The target was murein transglycosylase from Nitrospirota, possibly a single domain of it.

Target sequence: MNKVLSIIIGVTLFSSPLFANEDPFCFSEGGAKYDIDPMLLQVISKVESNHNNEALNYNSNGTFDFCHMQINSGNYRSLGHEKWMSIADPCKCTKVGAEILKKCIEKHGYVWEAVGCYNAVSKGKRIKYAWKVFNELKRTYAAQNK

Starting minibinder: QENLFNLLKDAFLSMPFTFNSKELKKDFKLFKTIFKSVIDELKKSNGSHHHHHHSDDDDDDDDDEILDMFEEFLNE

All structures and binding outcomes here were predicted by computation, and none was measured.

## Mutant 1: Thr18

The binder substitution p.Thr18Gly left the score essentially unchanged, and the parent sequence stayed. In this loop, threonine had only grazed the target's Leu137, and glycine only grazed its Asp37. The neighbouring binder Phe19 lost contact with the target's Leu40, Leu137 and Tyr141 but reached its Tyr110, at no evident net cost.

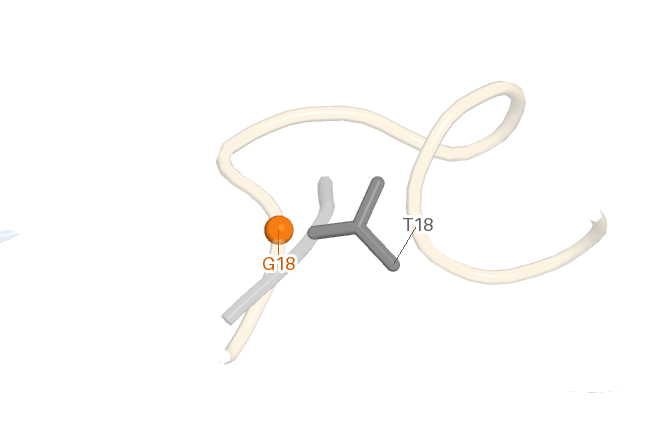
The p.Thr18Gly site, with the old side chain gray and the new orange; target residues, blue in close-ups, are too distant to appear here. These views use one predicted model apiece and draw its polar contacts as dashes; the text counts only contacts that most of the models share.

## Mutant 2: Phe19

With p.Phe19Leu, the binder was about as likely to bind, by the model, and the parent sequence was retained. Phenylalanine had lain against the target's Asp37, Leu40 and Leu137, with a backbone hydrogen bond to Tyr141. Leucine kept only the Asp37 contact, suggesting that the others were dispensable.

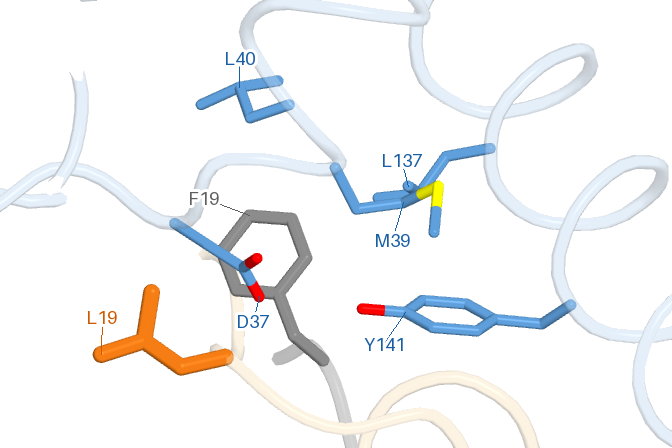
p.Phe19Leu with target Asp37, Met39, Leu40, Leu137 and Tyr141.

## Mutant 3: Phe70

The p.Phe70Trp mutant was superior by the score and became the parent sequence. Both rings rested against the target's Trp131 from helix 3, and the binder's Phe12 now also reached target Ile127. The broader indole may have filled this hydrophobic patch more completely.

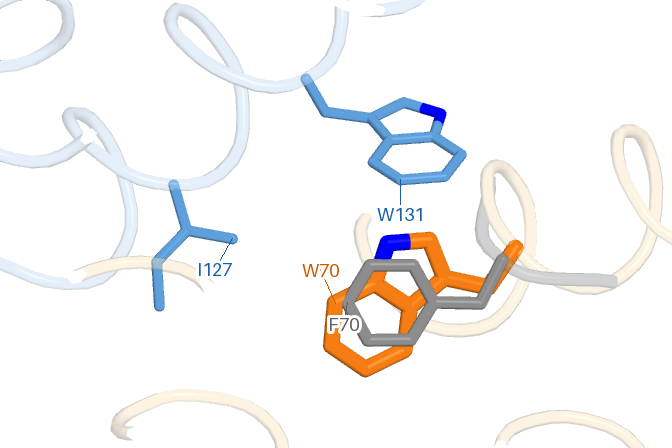
p.Phe70Trp with target Ile127 and Trp131.

## Mutant 4: Lys9

Introducing p.Lys9Met in helix 1 made binding less likely, by the model, and the substitution was set aside. Methionine touched the target's Ile127 just as lysine had. However, binder Phe12 lost target Ile127 and binder Phe17 lost target Ile105, so the cost may have been indirect.

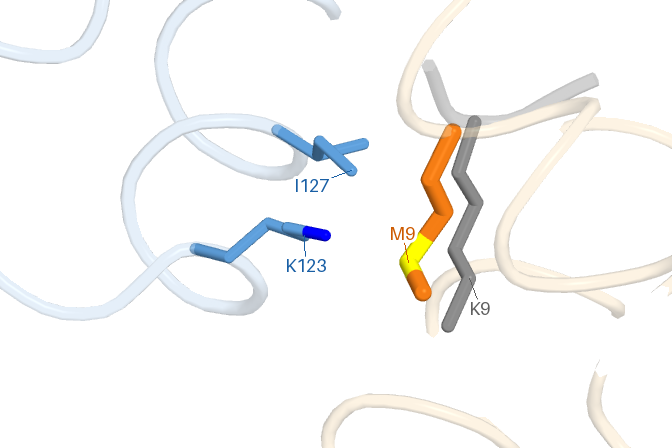
p.Lys9Met with target Lys123 and Ile127.

## Mutant 5: Phe17

The score was much the same after p.Phe17Ala, so the parent sequence stood. From its loop, phenylalanine had contacted the target's Leu40, Ile105, Tyr110, Val111, Trp112 and Val115. Alanine retained Tyr110, Val111 and Trp112, along with the backbone hydrogen bond to Tyr110. The main chain apparently mattered more than the ring.

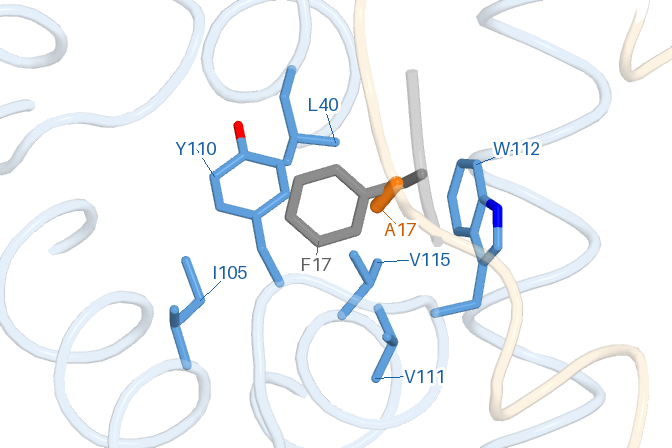
p.Phe17Ala with target Leu40, Ile105, Tyr110, Val111, Trp112 and Val115.

## Mutant 6: Lys9

The binder carrying p.Lys9Phe was far inferior by the score and was discarded. Lysine had leaned on the target's Ile127, but the model could not place this mutant reliably. A rigid ring may fit poorly where a flexible chain had lain, though there were no trustworthy contacts to confirm that.

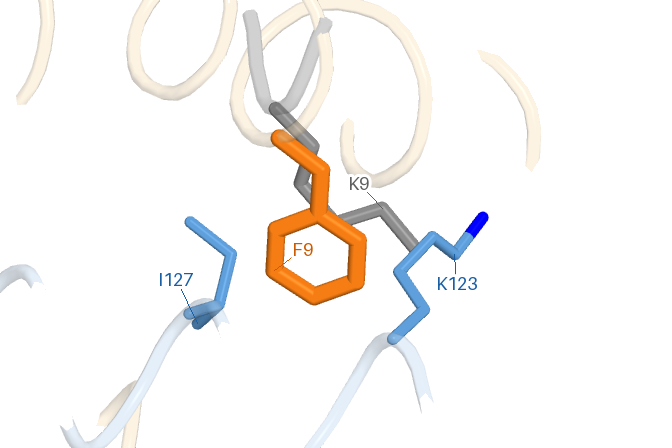
p.Lys9Phe with target Lys123 and Ile127.

## Mutant 7: Phe17

By the model, p.Phe17Arg left the binder far less likely to bind, and it was dropped. No dependable binding arrangement emerged. Since alanine had been tolerated, losing the ring was an unlikely cause. More plausibly, a long, charged side chain could not settle among the target's Leu40, Ile105 and Val115.

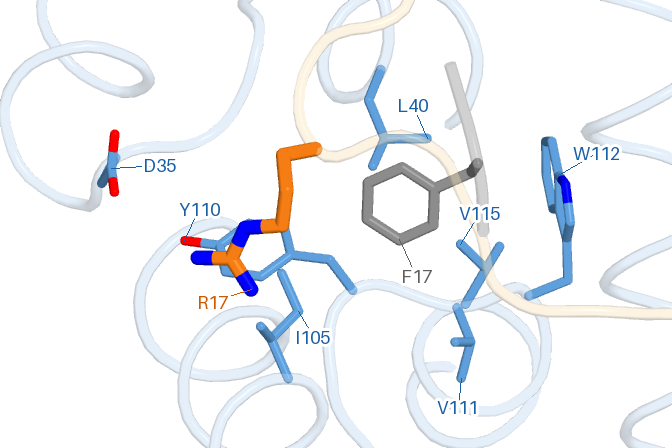
p.Phe17Arg, overlaid on the earlier design's pose, with target Leu40, Ile105, Tyr110, Trp112 and Val115.

## Mutant 8: Met69

Next came p.Met69Arg, which was much inferior by the score and was not kept. Methionine had lain against the target's Lys128 and Trp131, whereas arginine found no consistent partner. Helix 3 appeared to shift: binder Leu67 and Leu74 met target Trp131 and Ile127, respectively, while binder Asp62 lost its salt bridge to target Lys125. Repulsion from the target's lysines may have contributed.

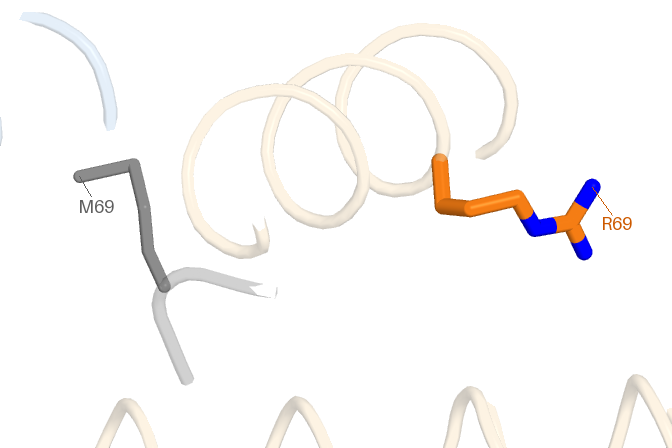
p.Met69Arg, with the old binder overlaid on the new pose and no target residue near enough to draw.

## Mutant 9: Lys9 and Pro16

Together, p.Lys9Trp and p.Pro16Phe made binding far less likely, by the model, and neither was adopted. Lysine had contacted the target's Ile127, and the loop proline had skimmed its Tyr110, Val111 and Trp112. The mutant could not be positioned with confidence. The result echoed phenylalanine at position 9, but the two substitutions could not be separated.

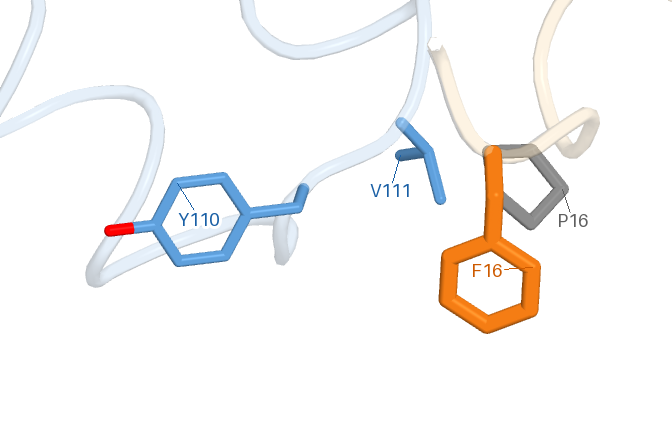
p.Pro16Phe with target Tyr110 and Val111.

## Mutant 10: Lys9 and Phe28

The combination of p.Lys9Met and p.Phe28Glu was superior by the score, and both entered the parent sequence. Methionine preserved the contact with target Ile127. In helix 2, Phe28 had touched the target's Phe134 and Lys138; glutamate gave up Phe134 but formed a salt bridge with Lys138. Binder residues Leu24, Phe31 and Trp70 also gained contacts with target Lys138, Phe134 and Ile127, respectively. Because p.Lys9Met alone had been inferior, the gain probably came from glutamate complementing the lysine's charge, at least alongside Met9.

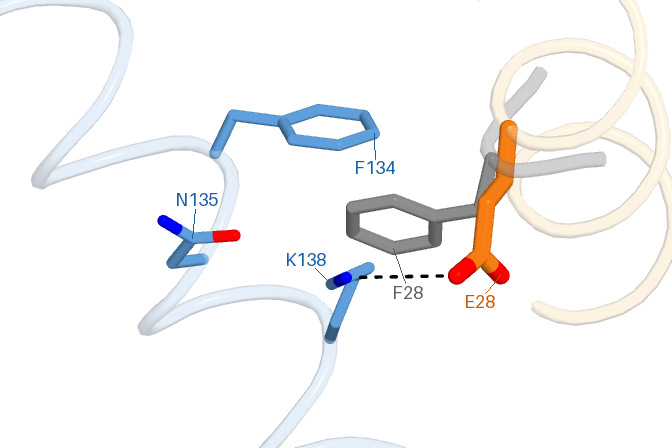
p.Phe28Glu with target Phe134, Asn135 and Lys138.

## Mutant 11: Ile66

The p.Ile66Val mutant was less likely to bind, by the model, so isoleucine stayed. From helix 3 it had spanned the target's Gly124, Ile127 and Lys128, while valine reached only Ile127. Removing one methylene group presumably loosened the fit, despite a new contact between binder Met9 and target Lys123.

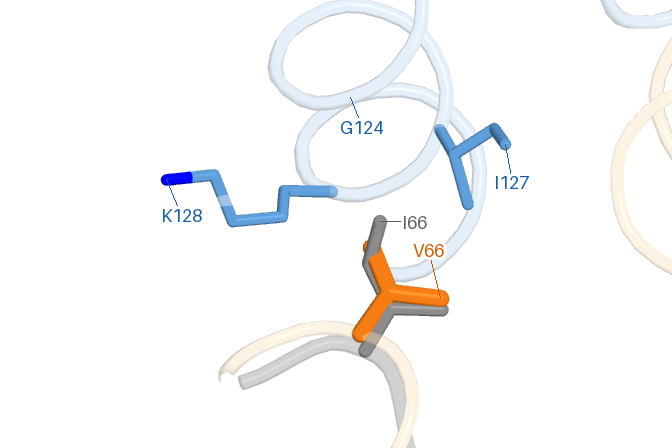
p.Ile66Val with target Gly124, Ile127 and Lys128.

## Mutant 12: Leu13

In helix 1, p.Leu13Phe proved far inferior by the score and was rejected. Leucine had nestled against the target's Glu113, Lys123 and Ile127, with a backbone hydrogen bond to Glu113. Phenylalanine kept these, adding Arg126 and a backbone bond to Trp112, although binder Phe12 lost target Ile127. The contacts did not explain so large a drop; perhaps the site demanded leucine's shape.

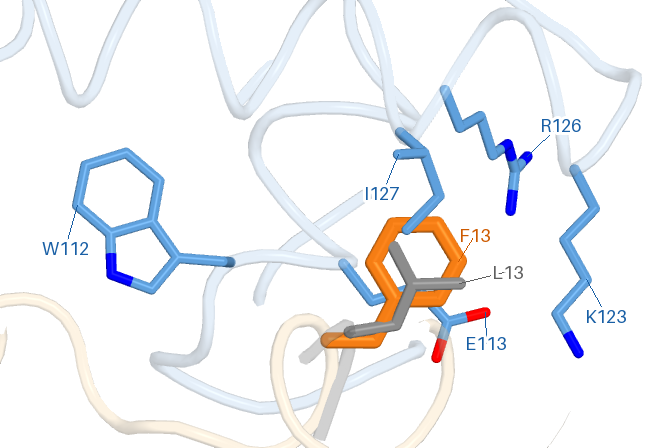
p.Leu13Phe with target Trp112, Glu113, Lys123, Arg126 and Ile127.

## Mutant 13: Leu13 and Phe31

Pairing p.Leu13Tyr with p.Phe31Trp gave a binder much less likely to bind, by the model, and the parent sequence remained. Leu13 had sat by the target's Glu113, Lys123 and Ile127, and Phe31 by its Trp131 and Phe134. With both enlarged, no reliable complex was predicted. This fitted the earlier result for a ring at position 13, but left Trp31's role unknown.

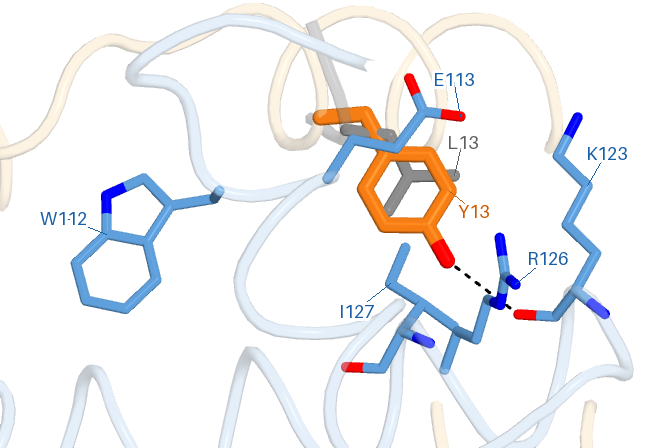
p.Leu13Tyr with target Trp112, Glu113, Lys123, Arg126 and Ile127.

## Mutant 14: Ser21

By the score, p.Ser21Lys was superior, and it was carried forward. In helix 2, serine and lysine alike touched the target's Tyr141 and hydrogen-bonded to its Asn145. Lysine's longer chain might have covered the tyrosine better or steadied the helix, but the unchanged contacts gave no clear reason.

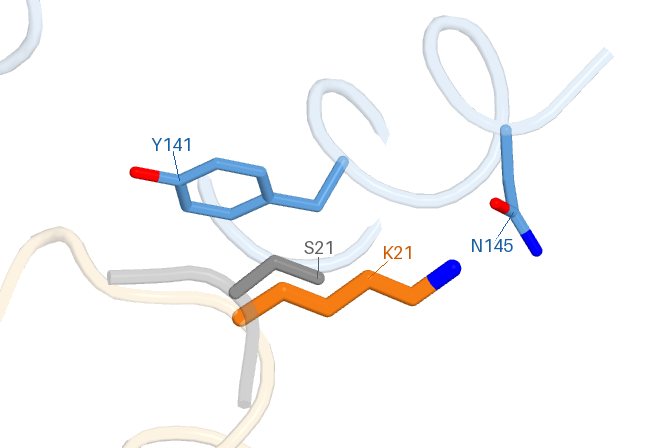
p.Ser21Lys with target Tyr141 and Asn145.

## Mutant 15: Met9 and Leu13

The mutant with p.Met9Arg and p.Leu13Ser was far inferior by the score, and both were left behind. Arginine still touched the target's Ile127. Serine kept the backbone hydrogen bonds to target Trp112 and Glu113 but lost leucine's contacts with Lys123, Arg126 and Ile127. Lost hydrophobic packing or added positive charge near target Lys123 could each have been responsible.

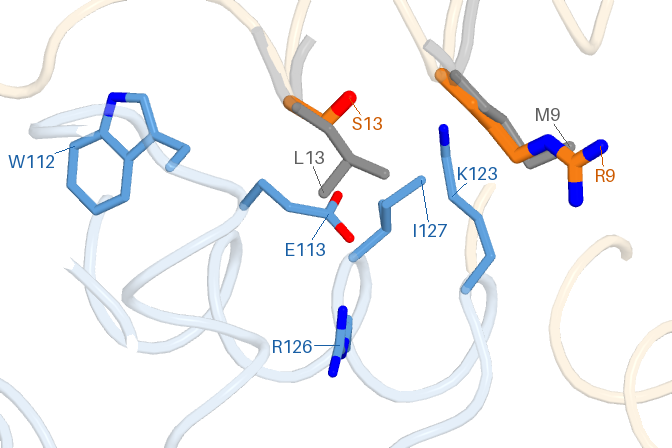
p.Leu13Ser and p.Met9Arg with target Trp112, Glu113, Lys123, Arg126 and Ile127.

## Mutant 16: Phe17 and Asp60

With p.Phe17Ala and p.Asp60Ala, binding was about equally likely, by the model, and the parent sequence was kept. Ala17 again held the backbone bond to target Tyr110 and touched Val111 and Trp112, while binder Phe19 and Phe31 also reached Trp112, perhaps compensating for the missing ring. Neither residue at position 60 engaged the target consistently.

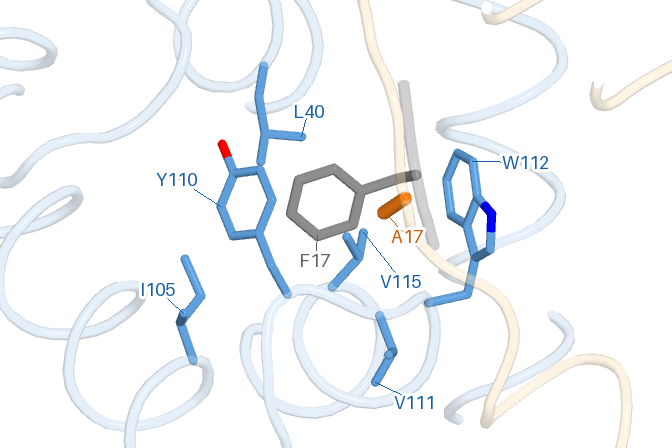
p.Phe17Ala with target Leu40, Ile105, Tyr110, Val111, Trp112 and Val115.

## The final design and its interface

The best design was mutant 14, carrying p.Lys9Met, p.Ser21Lys, p.Phe28Glu and p.Phe70Trp. It was far superior to the starting binder by the score, with a confidently predicted interface.

Final sequence: QENLFNLLMDAFLSMPFTFNKKELKKDEKLFKTIFKSVIDELKKSNGSHHHHHHSDDDDDDDDDEILDMWEEFLNE

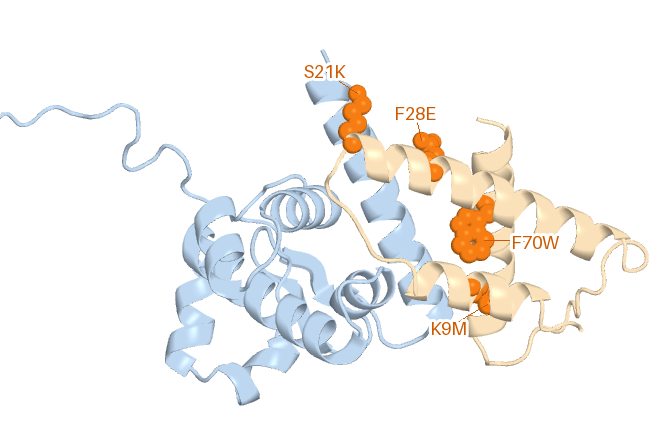
The final complex, with the target pale blue, the binder pale orange and the substituted side chains as orange spheres.

The predictions favored hydrophobic cover for the target's Ile127 and Trp131: leucine at binder position 13, isoleucine over valine at 66, methionine over arginine at 69 and tryptophan over phenylalanine at 70. Binder Phe12, Phe31, Phe35 and Phe73 completed this surface, though none was varied alone.

Around that core, the model favored acidic partners for the target's lysines. Binder Glu28 paired with Lys138, while the untested Asp10, Asp62, Glu65 and Glu76 formed salt bridges with Lys123, Lys125, Lys128 and Lys138. Lysine was preferred to serine at binder position 21, beside target Tyr141 and Asn145.

Binder residues 13, 15 and 17 made backbone hydrogen bonds to the target's stretch from Tyr110 to Glu113, and smaller side chains were tolerated at 17, 18 and 19. The predictions argued against aromatic rings at binder positions 9 and 13 and arginine at 17 and 69. Met9 had been inferior on its own, so its presence in the final design was no evidence that it helped.